The chemical problem at this site is how to cover a helical surface where greasy and charged side chains sit side by side. The target, a bacterial rubrerythrin diiron-binding domain-containing protein, presents Met8, Val12, Met42 and Tyr45 among acids such as Glu15, Asp39 and Glu50 and bases such as Arg19, Arg49 and Lys52. A binder has to bury the nonpolar atoms without stranding the charges.

Target sequence: MDIFQFAMQMEVDGEKYYRNLAKKAPHKGIANILNMLADDEMKHYNVFRELKSKTPEMLATQVLANAKNVFQKMKDESPDIKFDISDIELYKKAQEVEKESQDFYLEKSKEIKQQPQREMFLRIAEEEERHYFLLDHLIDFLSKPYTWLENAEFFHLDEY

The starting minibinder, 63 residues with two helices joined by a loop: MTPTEQKRREARQLQDRASRILEREKRAGGPISAEARDEVYRLDEKAFKLEAEVLAEEAREAR

The two are predicted to dock like this:
Amino acid sequence: MDIFQFAMQMEVDGEKYYRNLAKKAPHKGIANILNMLADDEMKHYNVFRELKSKTPEMLATQVLANAKNVFQKMKDESPDIKFDISDIELYKKAQEVEKESQDFYLEKSKEIKQQPQREMFLRIAEEEERHYFLLDHLIDFLSKPYTWLENAEFFHLDEY
Amino acid sequence: MTPTEQKRREARQLQDRASRILEREKRAGGPISAEARDEVYRLDEKAFKLEAEVLAEEAREAR
Repeated sequence: MDIFQFAMQMEVDGEKYYRNLAKKAPHKGIANILNMLADDEMKHYNVFRELKSKTPEMLATQVLANAKNVFQKMKDESPDIKFDISDIELYKKAQEVEKESQDFYLEKSKEIKQQPQREMFLRIAEEEERHYFLLDHLIDFLSKPYTWLENAEFFHLDEY
Repeated sequence: MTPTEQKRREARQLQDRASRILEREKRAGGPISAEARDEVYRLDEKAFKLEAEVLAEEAREAR
């Protein structure tokens, strides 16, 4: 399996993981964020699919800005949210996989000789870092949703 | 056409079908549907399996 096929499989696994986690989400706002993460994974899949033969365009992820808006809406609607945190380990697992994916793409970029392909691996690695950062905030939010929203911990989310 | 050439042709046809789905979804705008996404994954996975079979057969023939 070449590096592009392996990257494509990693993105499929990630996309499906986020879709399944979204179905289990305790709030539709969280489900929306998880589906946006899945959409980013599918975008990466499509980029890797084409990268072997050409340099496709990739729109930069807006997931941090969109998540900030979702959290702002949750704060505005009601701060009395409480969640069953039994699934929090699934979010931590996703976070671990994002770190592993980032590390893999950074390492493989060193092996790629064609500059446009190498740059795309680096850009996708940067998006995986943003996914890691968002999951870190989601985990904190799930643990203390009222306090987290009341303190507007999401305020700087889109500045990362 | 040899059996390995037929498999290579089938693999290319599967990948071309997946590419047409992606192009159709791009022209339609909005997010890709779950049905189209799953079909792209299925087509590409099948093509990769056929390519792997071809490589294995060629390695046996080269010995």

All structures here are models, and the effects on binding are estimates that no experiment has tested. Every replacement is in the binder, and each round is compared with the baseline, the best design up to that point.

If we introduce p.Arg37Phe and p.Asp44Phe in the second helix, we see much looser predicted binding. In the baseline, Arg37 forms a salt bridge with the target's Glu15, while Asp44 pairs with its Arg49 and hydrogen-bonds to its Tyr45. Phenylalanine can do none of this, which may be why the variant finds no reliable placement.

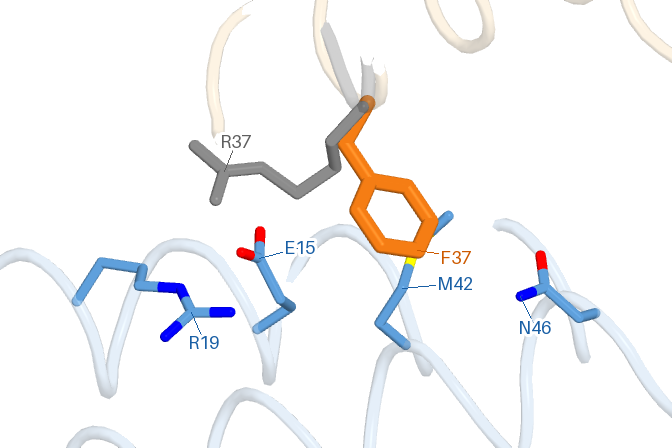
p.Arg37Phe overlaid on the earlier pose near target Glu15, Arg19 and Met42, with the old side chain gray, the new one orange and target residues blue. These views use one predicted model apiece and draw its polar contacts as dashes; some don't hold up in repeat predictions, and the text doesn't count them.

Carrying p.Asp44Leu and p.Phe48Leu, the binder forms a far weaker predicted interaction than the baseline. Again the model cannot settle on a complex. Leucine removes the polar bonds of position 44 and shrinks the side chain at 48, which lay against the target's Gln5 and Met8. Either loss could be responsible.

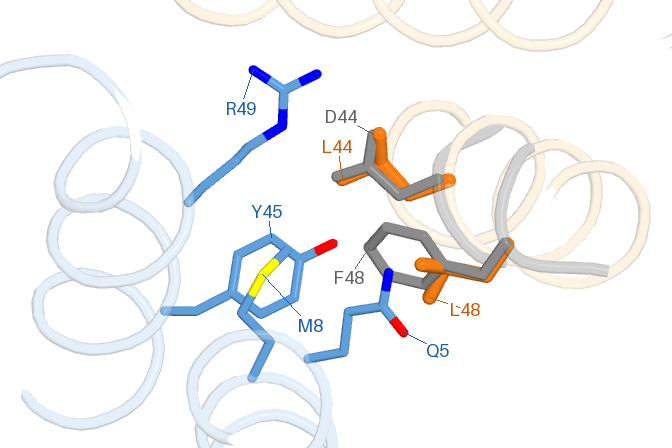
p.Asp44Leu and p.Phe48Leu overlaid on the earlier pose, with target Gln5, Met8, Tyr45 and Arg49.

With p.Ile32Thr in the loop, the binder is expected to outbind the baseline. Ile32 rested on the target's Met42, which threonine only grazes, but binder Pro31 now meets target Asp39 and binder Arg37 lies along target Arg19. Perhaps the smaller, more polar residue lets the loop settle differently. Thr32 is carried forward.

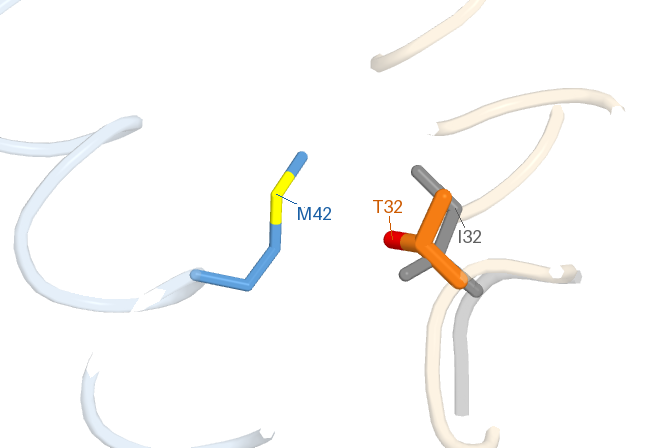
p.Ile32Thr beside target Met42.

If we introduce p.Arg12Glu, p.Gln15Phe and p.Glu23Asn in the first helix, predicted binding loosens sharply. Phe15 keeps the backbone hydrogen bond to the target's Arg49 and adds packing against Arg49 and Lys52, while positions 12 and 23 have no persistent partner before or after. Binder Arg37 leaves target Arg19, but the contacts hardly explain so large a drop.

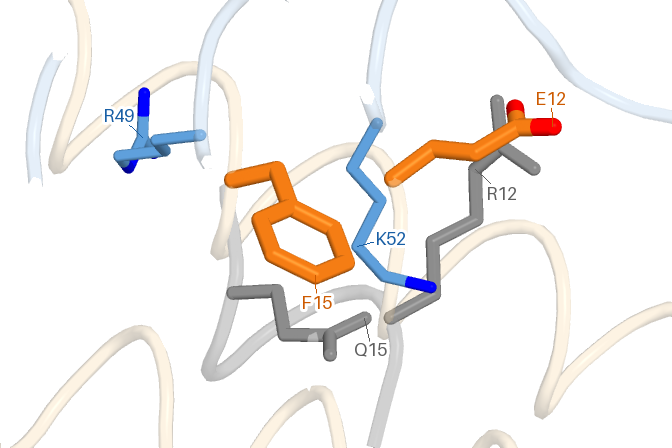
p.Gln15Phe and p.Arg12Glu, with target Arg49 and Lys52.

Carrying p.Val40Ile in the second helix, the binder makes a much weaker modelled interaction. Valine only brushed the target's Tyr45, whereas isoleucine reaches its Met42. Meanwhile, binder Gln15 and Leu22 both lose their hold on target Arg49, so in this setting the extra methyl group may nudge the first helix out of place.

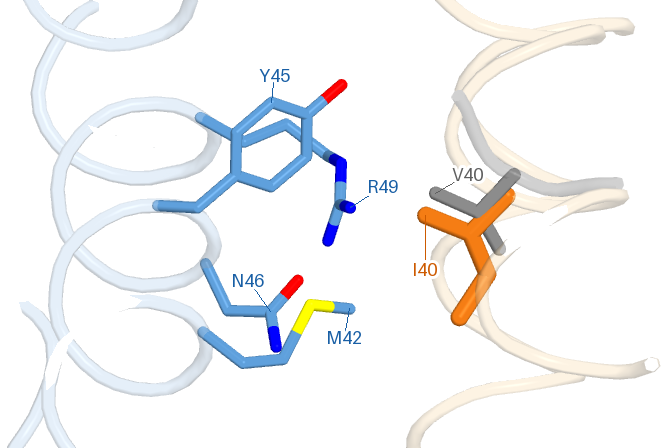
p.Val40Ile among target Met42, Tyr45, Asn46 and Arg49.

As long as p.Gln15Phe, p.Ser19Pro and p.Pro31Arg are included, the binder is predicted to fall far short of the baseline. Arg31 gains a salt bridge to the target's Asp39 but comes near its like-charged Arg19. Phe15 lies against target Arg49 and Lys52, yet the hydrogen bonds from positions 15 and 19 to Arg49 disappear. Proline, which disrupts helices, is a plausible but unproven cause.

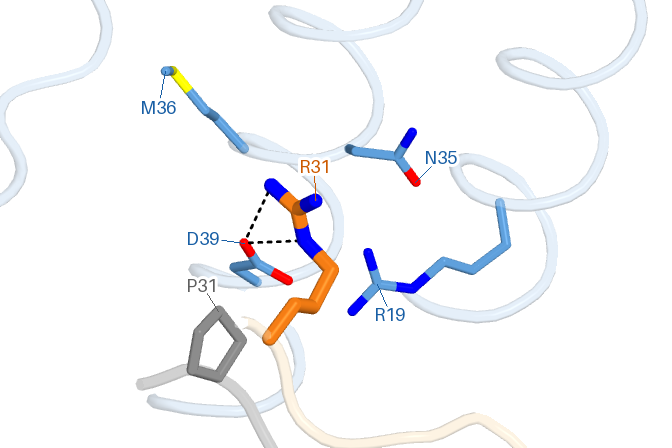
p.Pro31Arg near target Arg19 and Asp39.

If we introduce p.Phe48His, we see looser predicted binding. Histidine still reaches the target's Gln5 but lets go of its Met8. Since this is the only change, it suggests that the methionine prefers a larger, nonpolar ring.

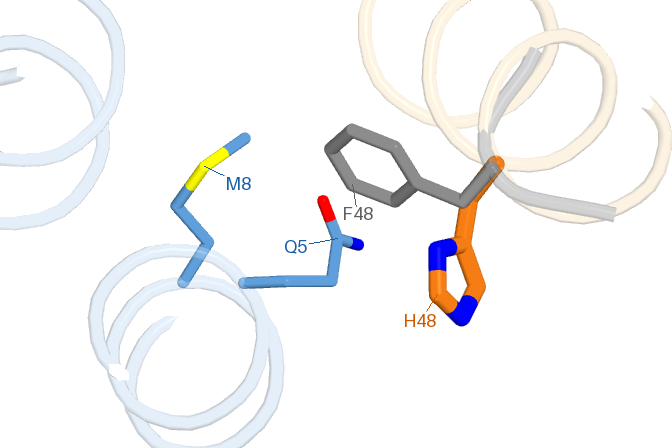
p.Phe48His with target Gln5 and Met8.

Carrying p.Gln13Arg and p.Leu22Tyr, the binder forms a stronger predicted interaction. Position 13 has no lasting contact either way. Leu22 sat against the target's Asn46 and Arg49, and the longer tyrosine covers Asn46 and Met42 instead. Binder Ser19 gains a hydrogen bond to target Glu50, and binder Val40 and Asp44 reach target Met42 and Met8 respectively, although Gln15 and Pro31 loosen their contacts. Better methionine coverage may account for the gain, and both replacements enter the baseline.

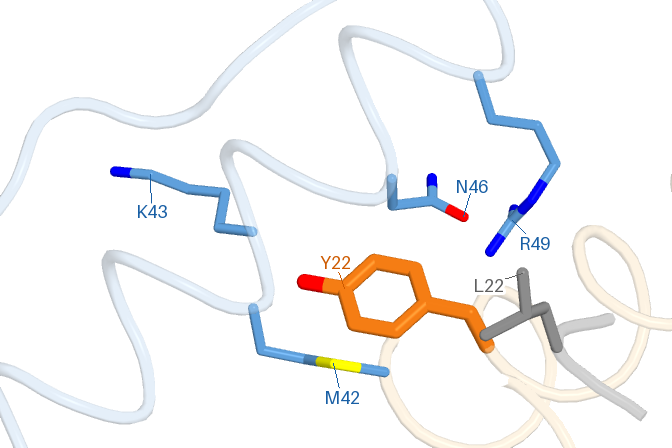
p.Leu22Tyr with target Met42, Lys43, Asn46 and Arg49.

With p.Val40Ile and p.Asp44Trp included, the binder is expected to underperform the baseline badly. No dependable complex emerges. Asp44 was fitted among the target's Met8, Tyr45 and Arg49, where a bulky indole would probably crowd its neighbors as well as remove the salt bridge. The share due to Ile40 cannot be separated.

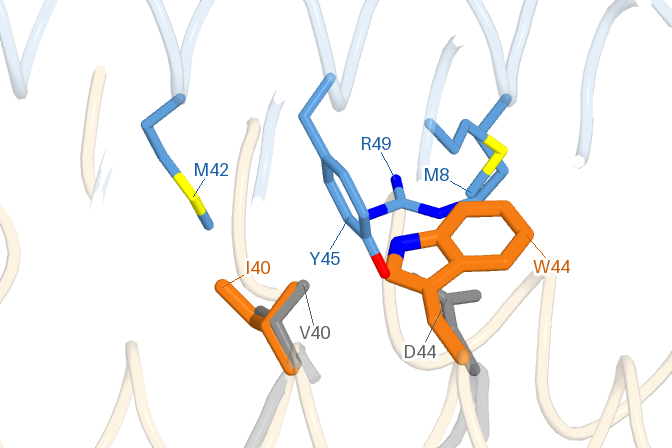
p.Asp44Trp and p.Val40Ile overlaid on the earlier pose, with target Met8, Met42, Tyr45 and Arg49.

If we introduce p.Ala18Gln, p.Asp44Ala and p.Glu51Gln, predicted binding becomes far looser. The binder's position is again uncertain. Two acids are gone, Asp44 from the target's Arg49 and Glu51 from its Lys52, and glutamine adds bulk where Ala18 just reached Arg49. Stripping the partners from this basic patch is a likely explanation.

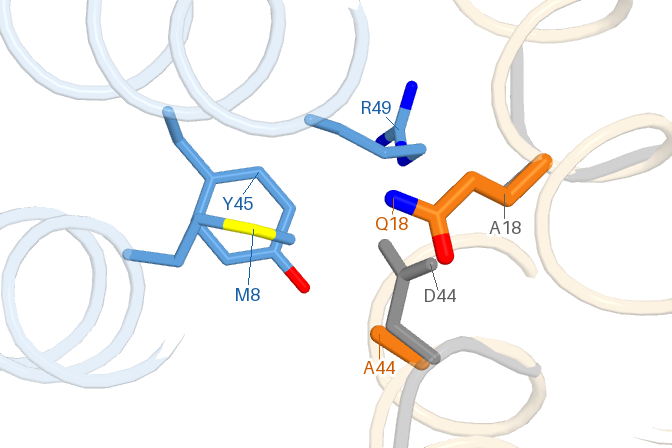
p.Asp44Ala and p.Ala18Gln overlaid on the earlier pose, with target Met8, Tyr45 and Arg49.

Carrying p.Gln15Phe, p.Glu23Asn and p.Val40Ile, the binder makes a stronger modelled interaction. Gln15 had been only skimming the target's Arg49 and Lys52, and the phenyl ring now lies against both, a sensible match for long, cationic side chains. Ile40 keeps the contact with target Met42, Asn23 removes an acid near target Glu50, and binder Ala18 and Phe48 close on target Arg49 and Lys52 respectively. All three are kept. Each appeared earlier in a losing variant, so their value seems to depend on their company, perhaps including Tyr22.

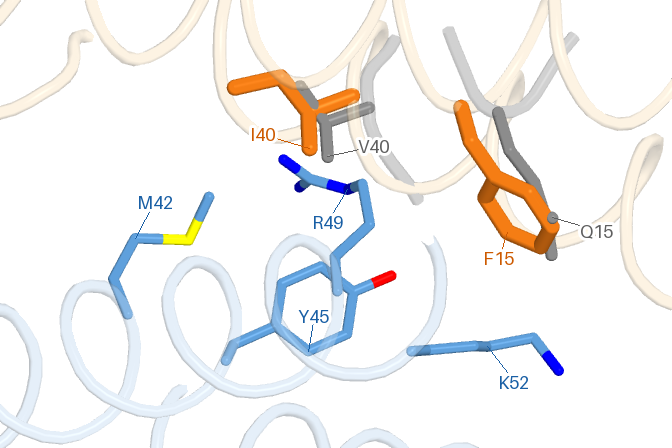
p.Val40Ile and p.Gln15Phe with target Met42, Tyr45, Arg49 and Lys52.

As long as p.Arg37Gln, p.Ile40Met and p.Glu51Ile are included, the binder is predicted to trail the baseline by a wide margin. The model offers no trustworthy arrangement. The salt bridges to the target's Glu15 and Lys52 are both forfeited and the side chain facing its Met42 is reshaped, so no single cause stands out.

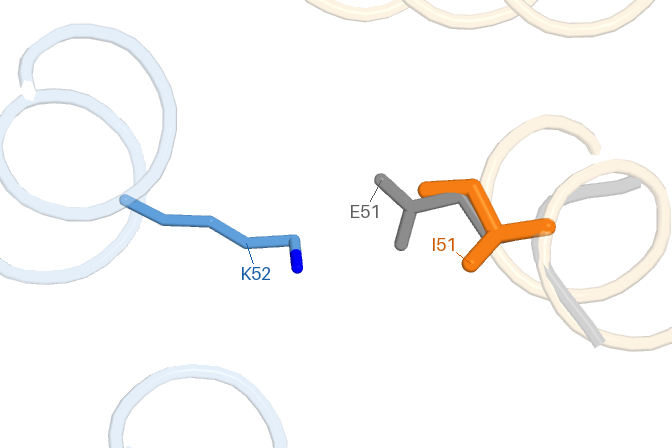
p.Glu51Ile overlaid on the earlier pose, beside target Lys52.

If we introduce p.Gln6Arg, p.Pro31Ser and p.Leu55Lys, we see tighter predicted binding. In the loop, Pro31 only grazed the target's Asp39, whereas serine hydrogen-bonds to it, and binder Ser19 draws closer to target Glu50. Positions 6 and 55 make no steady contact, though their added positive charge could suit this acidic protein at a distance. All three join the baseline.

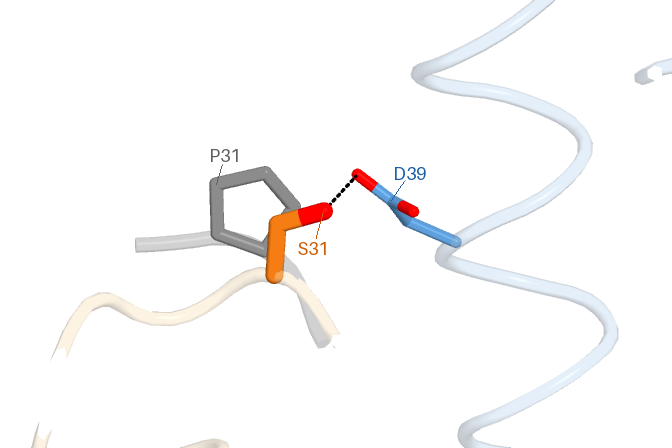
p.Pro31Ser with target Asp39.

Carrying p.Arg12Asn and p.Glu51Arg, the binder forms a predicted interaction that roughly matches the baseline's. Position 12 loses a faint contact with the target's Ser53, and binder Phe15 slips off target Lys52. Glu51 paired with that lysine but also sat near the target's Asp2, so arginine gives up a salt bridge and trades one repulsion for another. That bridge appears dispensable, and the baseline stands.

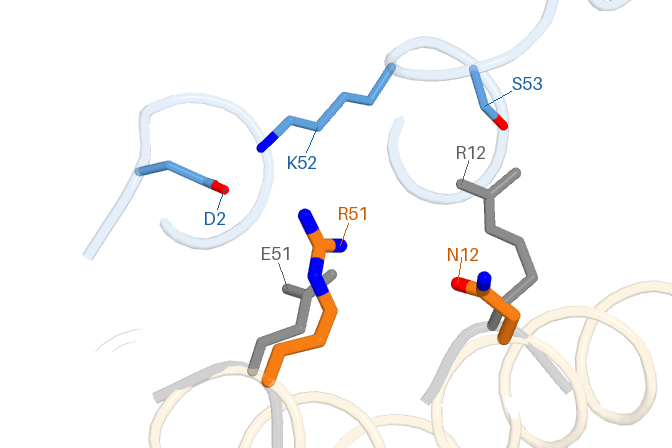
p.Glu51Arg and p.Arg12Asn with target Asp2, Lys52 and Ser53.

With p.Ser19Trp, p.Tyr41Ser and p.Asp44Lys, the binder is expected to do far worse than the baseline. It has no well-defined pose, and each change could contribute. Tryptophan replaces the hydroxyl bonded to the target's Arg49 and Glu50, serine removes the ring spanning its Val12, Lys16, Met42 and Tyr45, and lysine puts a positive charge where Arg49 had an acid.

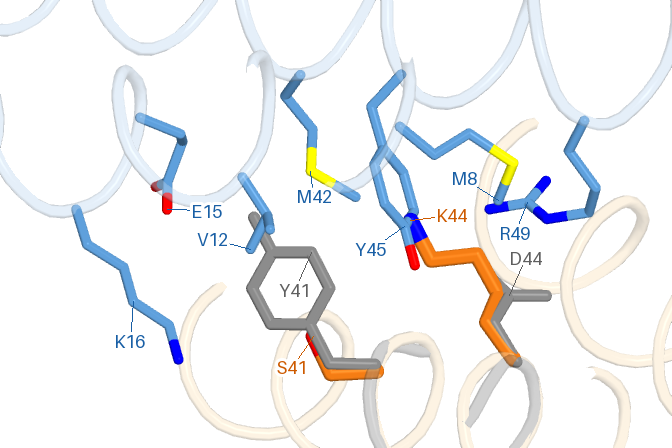
p.Asp44Lys and p.Tyr41Ser overlaid on the earlier pose, with target residues including Val12, Glu15, Met42, Tyr45 and Arg49.

If we introduce p.Phe15Trp, p.Arg37His and p.Ile40Asp, predicted binding drops steeply. The docking is too uncertain to read new contacts. Aspartate would bring a charge against the target's Met42, histidine is a short, mostly neutral substitute opposite its Glu15, and tryptophan may not fit where Phe15 lay on its Arg49 and Lys52.

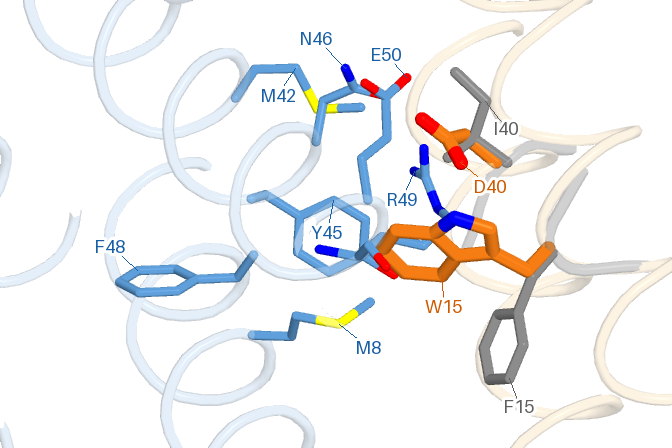
p.Phe15Trp and p.Ile40Asp overlaid on the earlier pose, with target residues including Met42, Tyr45 and Arg49.

Carrying p.Ser31Met and p.Tyr41Asp, the binder makes a far weaker modelled interaction. Both positions disengage. Met31 cannot keep the hydrogen bond to the target's Asp39, and Asp41 gives up the tyrosine's broad packing and its hydrogen bond to target Glu15. Binder Asn23 takes over from Ser19 in bonding to target Glu50. Losing the central ring is probably the heavier cost.

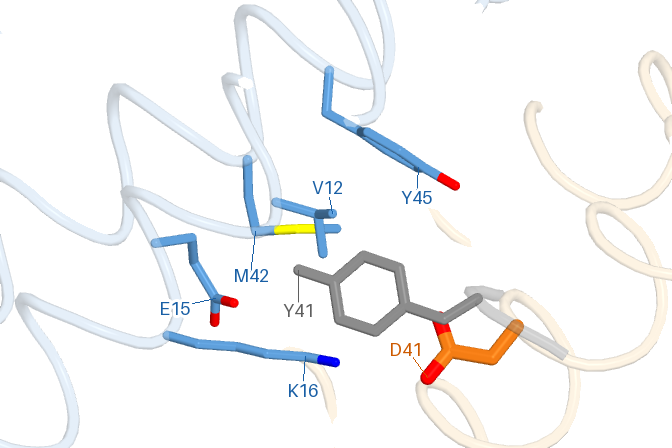
p.Tyr41Asp with target Val12, Glu15, Lys16, Met42 and Tyr45.

As long as p.Tyr22Leu, p.Asn23Glu and p.Phe48Leu are included, the binder is predicted to lag far behind the baseline. Leu22 retains the target's Asn46 but loses its Met42 and Lys43, and Leu48, like histidine before it, misses target Met8. Glu23 places an acid near target Glu50, which leaves binder Ser19 and pairs with binder Lys26. That new salt bridge apparently cannot offset reduced cover on both methionines.

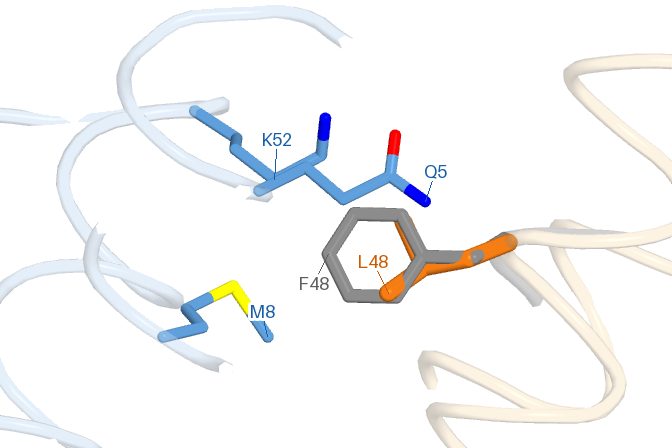
p.Phe48Leu with target Gln5, Met8 and Lys52.

If we introduce p.Lys26Ala, p.Arg37Lys and p.Asp44Glu, we see much looser predicted binding. Position 26 has no stable partner either way. The salt bridges to the target's Glu15 and Arg49 survive, but Lys37 no longer lies along target Arg19, Glu44 loses target Met8, and the whole binder shifts. Side-chain length and shape therefore seem to matter even when charge is conserved.

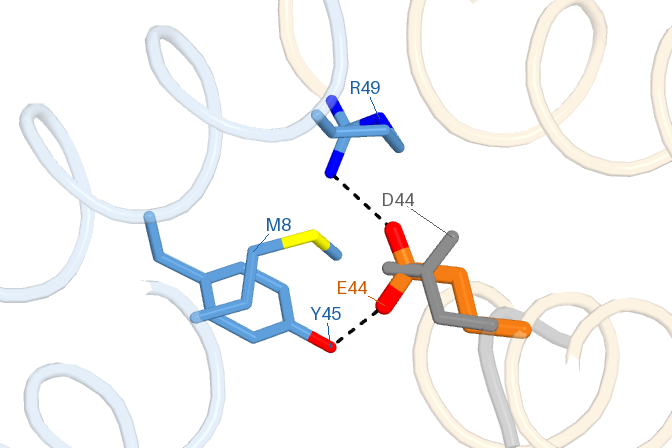
p.Asp44Glu with target Met8, Tyr45 and Arg49.

The best design overall is the baseline that took on p.Gln6Arg, p.Pro31Ser and p.Leu55Lys, having already gained p.Gln13Arg, p.Gln15Phe, p.Leu22Tyr, p.Glu23Asn, p.Ile32Thr and p.Val40Ile. It is predicted to bind far better than the start, with a confidently modelled interface.

Final sequence: MTPTERKRREARRLFDRASRIYNREKRAGGSTSAEARDEIYRLDEKAFKLEAEVKAEEAREAR

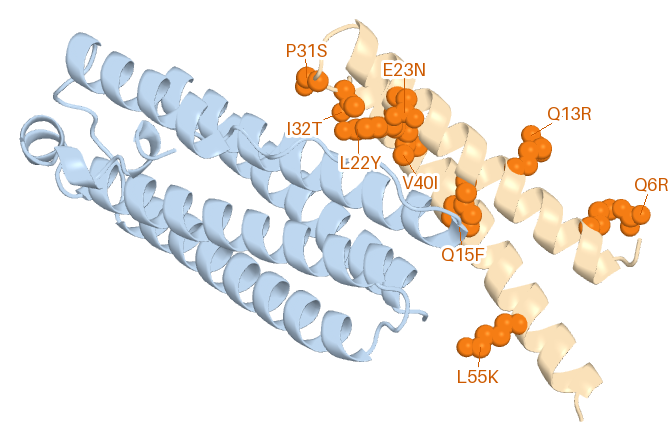
The final complex, with the target pale blue, the binder pale orange and side chains that differ from the start as orange spheres.

The predictions favor a second helix that keeps Arg37 opposite the target's Glu15, Tyr41 across its Val12, Lys16, Met42 and Tyr45, and the short acid Asp44 bonded to its Tyr45 and Arg49. Every variant altering one of these fared much worse, though always with other replacements present. Binder position 48 does best with phenylalanine against target Met8, while the charge at 51 seems negotiable.

Around that core, the models favor binder Tyr22 together with Ile40 over target Met42, and binder Phe15 against target Arg49 and Lys52, with isoleucine and phenylalanine succeeding only in combination and after the tyrosine was in place. Small hydroxyl side chains suit the edges: Ser19 for the target's Arg49 and Glu50, Ser31 for its Asp39, and Thr32 in the loop. They argue against proline or bulk at binder position 19, acids at 40 and 41 and probably 23, smaller side chains at 22 and 48, and even charge-preserving swaps at 37 and 44.